Client: This site on a DUF309 domain-containing protein from Campylobacterota sets greasy helical side chains beside lysines and a partly acidic loop. How does a nanobody satisfy them all?

Target: MLSMNEDLEGALKQYIILLDKGEYFDAHEVLEEAWHPLRLNKDPLANLTKGLINGAVAFEHLKRNKSNASEKARKVMTSYEKHKEIYSDEIRYAILFKAACIKIEELKSAYPEVWC

Starting nanobody: QVQLQESGGGLVQAGGSLRLSCTTSGFDFSRSVLSWFRQAPGEEREFVGAIIVGLNVTDYADSVEGRFTISRDNAKNTFYLQMNSLKTEDTAVYYCARGDSSGGGSSHTGEYAVWGQGTQVTVSS

Consultant: Every structure and effect here comes from a model's assessment of the predicted interface, not from measurement. Initially, CDR2 meets the helices, CDR3 follows the loop, and CDR1 reaches target Lys13. Numbering is sequential along each chain.

Client: Binder Ser102, in CDR3, grazes target Arg92 and Tyr93. What does S102V do?

Consultant: Predicted affinity is lower. No reliable pose emerges, but valine may suit this polar edge less well than a hydroxyl does.

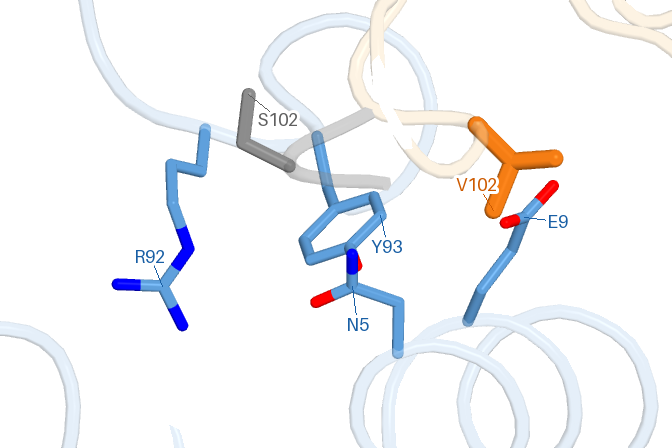
S102V is overlaid on the parent's pose near target Glu9, Arg92 and Tyr93, with the old side chain gray, the new orange and target residues blue. Throughout, dashed lines are the polar contacts of just the one model drawn; some don't hold up in repeat predictions, and the text doesn't count them.

Client: And G104L, where the glycine lightly touches target Tyr93, Ala94 and Ile95?

Consultant: The calculation strongly disfavors it and cannot place the binder confidently. The loop may need glycine's flexibility or small size.

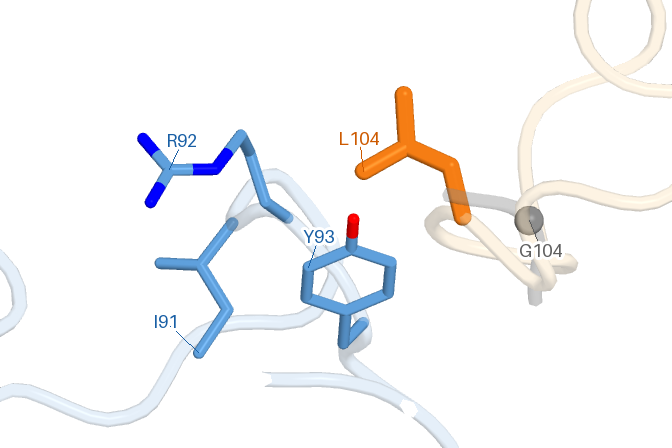
G104L is shown with target Ile91, Arg92 and Tyr93.

Client: Binder Gly105 brushes target Ala94 and Ile95. What about G105F?

Consultant: It is computed to be very unfavorable, with an uncertain pose. Despite the hydrophobic neighbors, there may be no room for a ring.

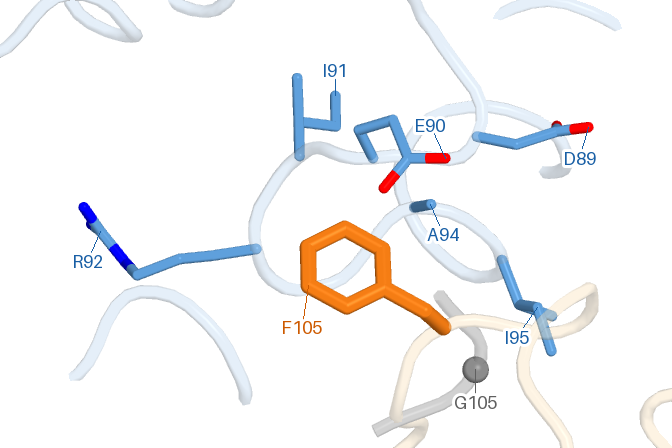
G105F is shown with target Glu90, Ala94 and Ile95.

Client: In CDR2, Leu55 rests against target Ile16 and Ile17. How does L55N fare?

Consultant: Predicted affinity is far lower, and the pose is unresolved. A polar amide is probably a poor cover for two isoleucines, whose side chains offer no hydrogen bonds.

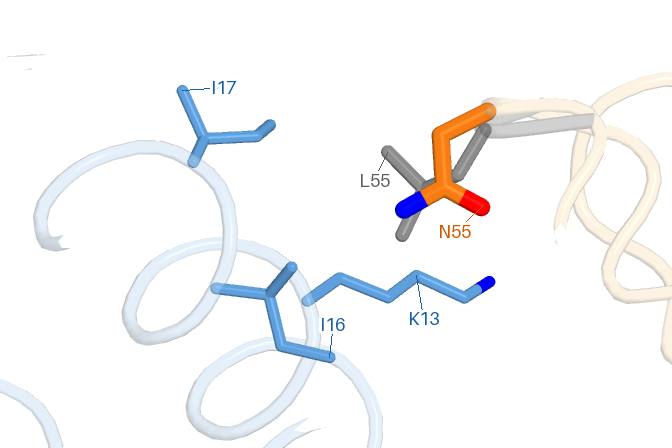
L55N is overlaid on the parent's pose near target Lys13, Ile16 and Ile17.

Client: Binder Ile52 nestles against target Ile95 and Leu96. What if I52L moves its branch point?

Consultant: Predicted affinity is about unchanged, so the parent stays. Leu52 keeps only target Ile95. Binder Val33 and Val57 gain packing on target Ile95 and Ala99, respectively, and binder Asp59 trades Ile95 for a hydrogen bond to target Tyr87. Binder Leu55 loses target Ile17, and binder Ser101 its bond to target Tyr93. Gains and losses plausibly cancel.

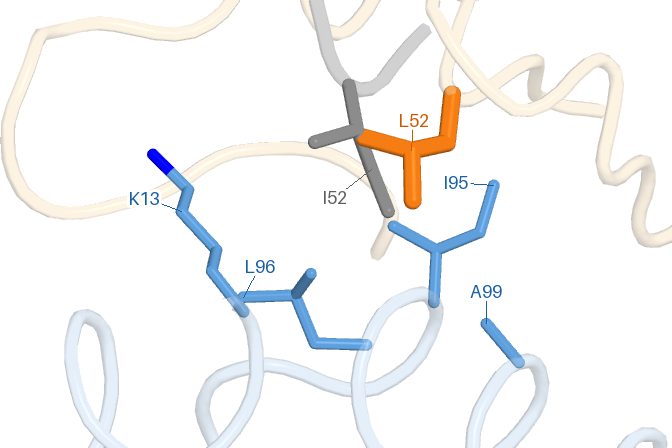
I52L is shown with target Ile95, Leu96 and Ala99.

Client: What about G105I, at the glycine skimming target Ala94 and Ile95?

Consultant: The calculation heavily disfavors it and gives no dependable pose. An aliphatic side chain seems no easier to accommodate than a ring.

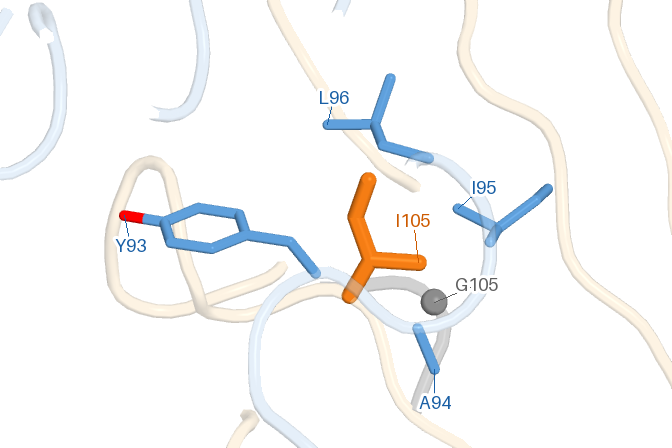
G105I is overlaid on the parent's pose near target Ala94 and Ile95.

Client: Val57 in CDR2 only just reaches target Ile95 and Ala99. What does V57I do?

Consultant: Predicted affinity is higher, and this variant becomes the parent. Ile57 packs against target Ala99, so its extra carbon probably closes a small hydrophobic gap.

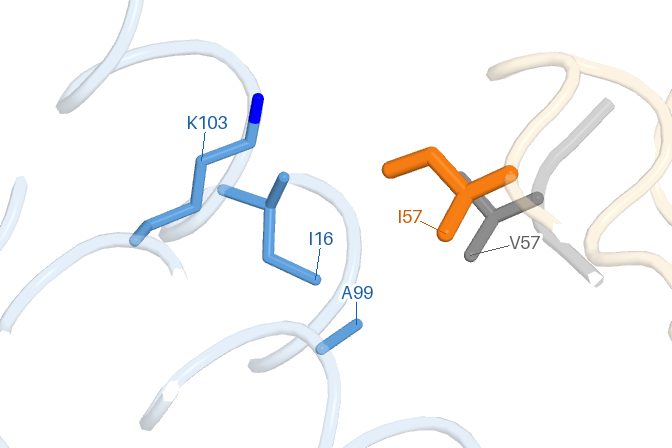
V57I is shown with target Ile16, Ala99 and Lys103.

Client: In this parent, binder Ser106 sits lightly against target Asp89, Glu90, Ile91 and Ala94. And S106T?

Consultant: It is computed to be strongly unfavorable, with no trustworthy pose. The hydroxyl survives, so the added methyl may crowd the target loop or distort CDR3.

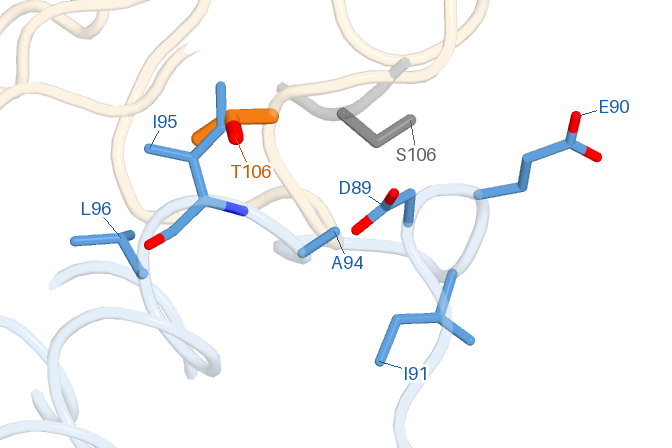
S106T is overlaid on the parent's pose near target Asp89, Glu90 and Ile91.

Client: How about G105L, replacing the glycine beside target Ala94 and Ile95?

Consultant: Predicted affinity is much lower, and the placement is uncertain. Branching farther from the backbone apparently brings no relief.

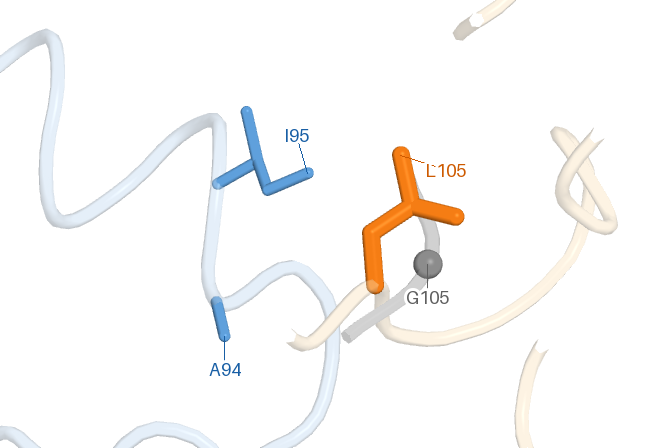
G105L is shown with target Ala94 and Ile95.

Client: Suppose that same glycine takes G105S, together with Y112P at a CDR3 tyrosine lacking steady target contact?

Consultant: The pair is strongly disfavored by the calculation, leaving no clear pose. Even serine may be too large, or proline may misshape the loop; their effects cannot be separated.

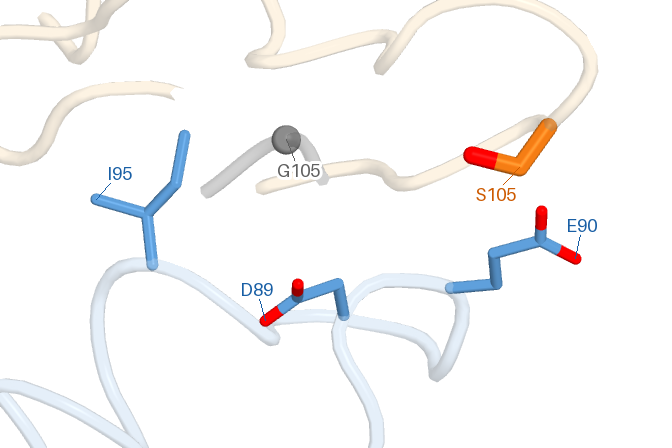
G105S is overlaid on the parent's pose near target Asp89, Glu90 and Ile95.

Client: Binder Ile57 leans on target Ala99. What happens with I57D?

Consultant: Predicted affinity is far lower. The pose is unreliable, but aspartate would presumably sacrifice packing and put a charge against a nonpolar surface.

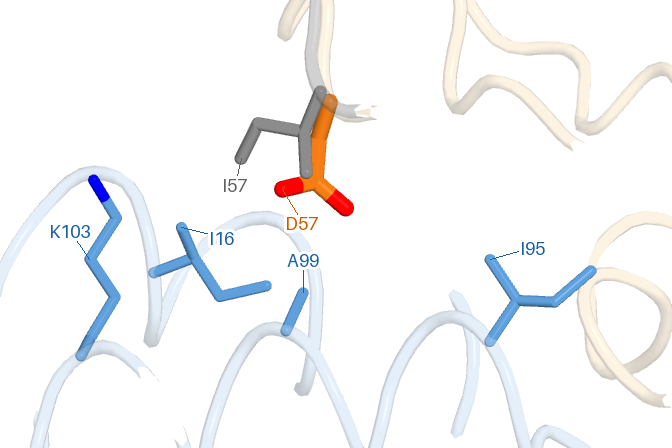
I57D is overlaid on the parent's pose near target Ile95, Ala99 and Lys103.

Client: Gly54 in CDR2 has no consistent target contact. What about G54S?

Consultant: The calculation favors it, so Ser54 joins Ile57 in the parent. The serine merely grazes target Lys13, which hardly explains the gain; it might steady CDR2.

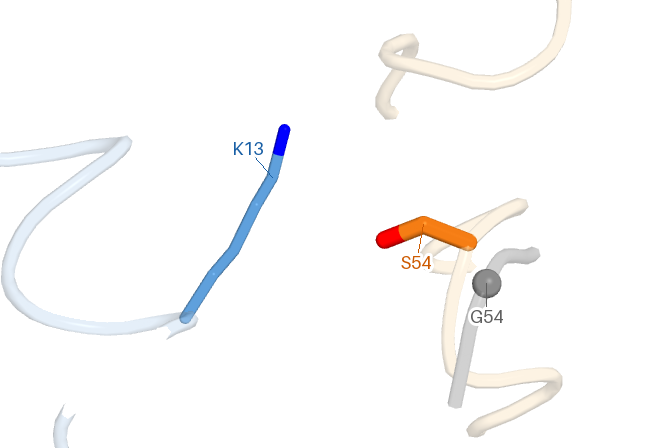
G54S is shown with target Lys13.

Client: Binder Ser106 now hydrogen-bonds to the backbone of target Asp89, Glu90 and Ile91. And S106F?

Consultant: That mutation is computed to be highly unfavorable, with no settled pose. Taken with threonine, it suggests a niche that fits a hydroxyl and little else.

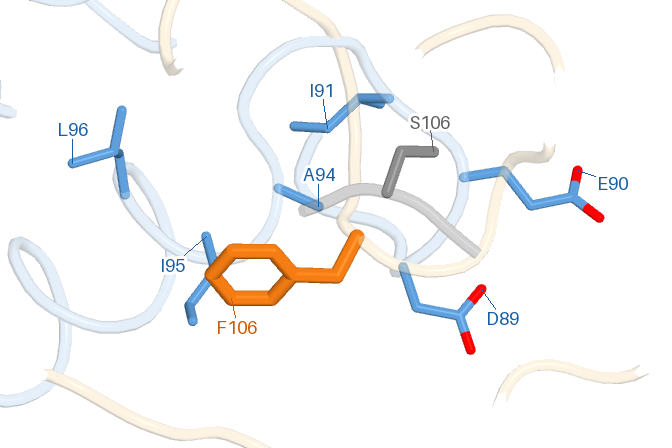
S106F is overlaid on the parent's pose near target Asp89, Glu90 and Ile91.

Client: Arg31 in CDR1 hydrogen-bonds through its backbone to target Lys13, and His108 in CDR3 lies against target Glu90. What do R31D and H108K do together?

Consultant: Predicted affinity is higher, and both pass into the parent. Asp31 keeps the backbone bond and adds a salt bridge to target Lys13, while Lys108 still packs against target Glu90. Better charge matching is a likely reason, though neither mutation can be credited alone.

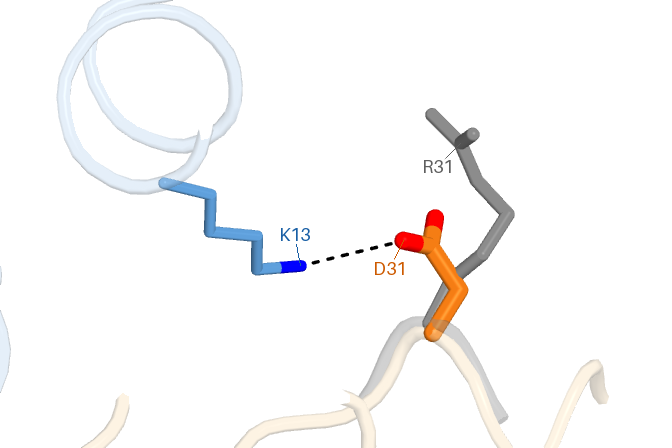
R31D is shown with target Lys13.

Client: Gly103 in CDR3 makes glancing contact with target Arg92 and Tyr93. How does G103W fare?

Consultant: The calculation strongly disfavors it. Trp103 packs against target Glu9, Lys13 and Leu96, its backbone bonds to Glu9, and binder Gly105 gains a backbone bond to target Ile95. However, binder Asp31 and Ser101 lose their backbone bonds to target Lys13 and Tyr93, and binder Asp59 leaves target Ile95. The ring seemingly displaces more useful contacts than it adds.

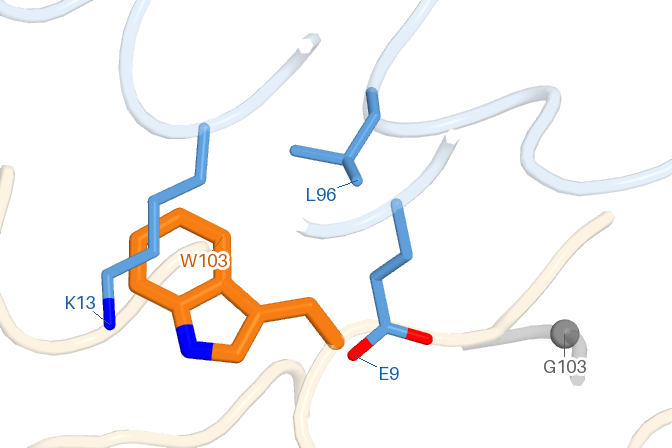
G103W is shown near target Glu9, Lys13 and Leu96, with the parent overlaid on the variant's pose.

Client: What does I52L do in the current parent, where Ile52 still contacts target Ile95 and Leu96?

Consultant: Here predicted affinity is far lower. Leu52 keeps both partners, and binder Val33 gains target Ile95. But binder Leu55 loses target Ile17, and hydrogen bonds vanish from binder Asp31 to target Lys13 and from binder Ser106 to target Ile91. A formerly neutral swap may become costly once the surrounding residues leave less room to adjust.

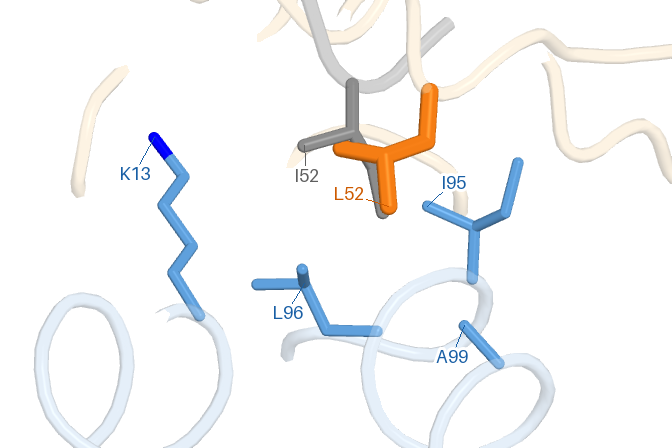
I52L is shown with target Lys13, Ile95 and Leu96.

Client: Which design comes out best overall?

Consultant: The one carrying R31D, G54S, V57I and H108K. Its predicted affinity is far higher than the starting nanobody's, and its interface is modelled with confidence.

Final nanobody: QVQLQESGGGLVQAGGSLRLSCTTSGFDFSDSVLSWFRQAPGEEREFVGAIIVSLNITDYADSVEGRFTISRDNAKNTFYLQMNSLKTEDTAVYYCARGDSSGGGSSKTGEYAVWGQGTQVTVSS

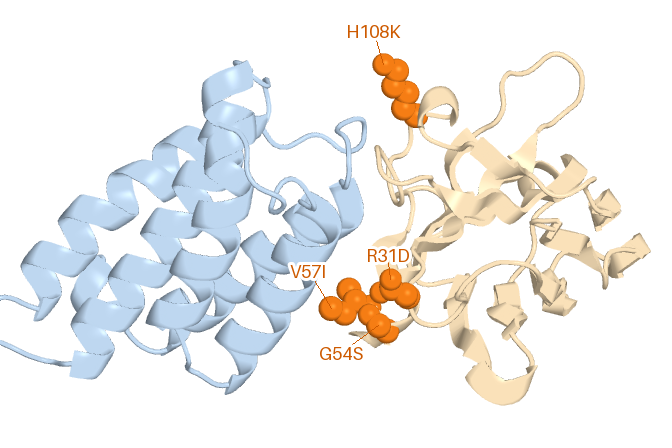
The final complex has the target pale blue, the binder pale orange and side chains differing from the start as orange spheres.

Client: So what does this target want from a binder?

Consultant: On the helices, the predictions favor closely fitted aliphatic side chains from CDR2: Ile52 against target Ile95 and Leu96, Leu55 against target Ile16 and Ile17, and Ile57 against target Ala99, with serine at binder position 54. Around that patch they favor complementary charges, pairing binder Asp31, Asp59 and Lys108 with target Lys13, Lys98 and Glu90, respectively.

Along the target loop, the favored design uses small hydrogen-bonding residues. Binder Ser106 bonds to the backbone of target Glu90 and Ile91, binder Ser107 to target Asp89, and the backbone of binder Ser101 to target Tyr93.

In the binder, the predictions argue against polar replacements at 55 and 57, leucine at 52, and added bulk at Ser102, Gly103 through Gly105, or Ser106.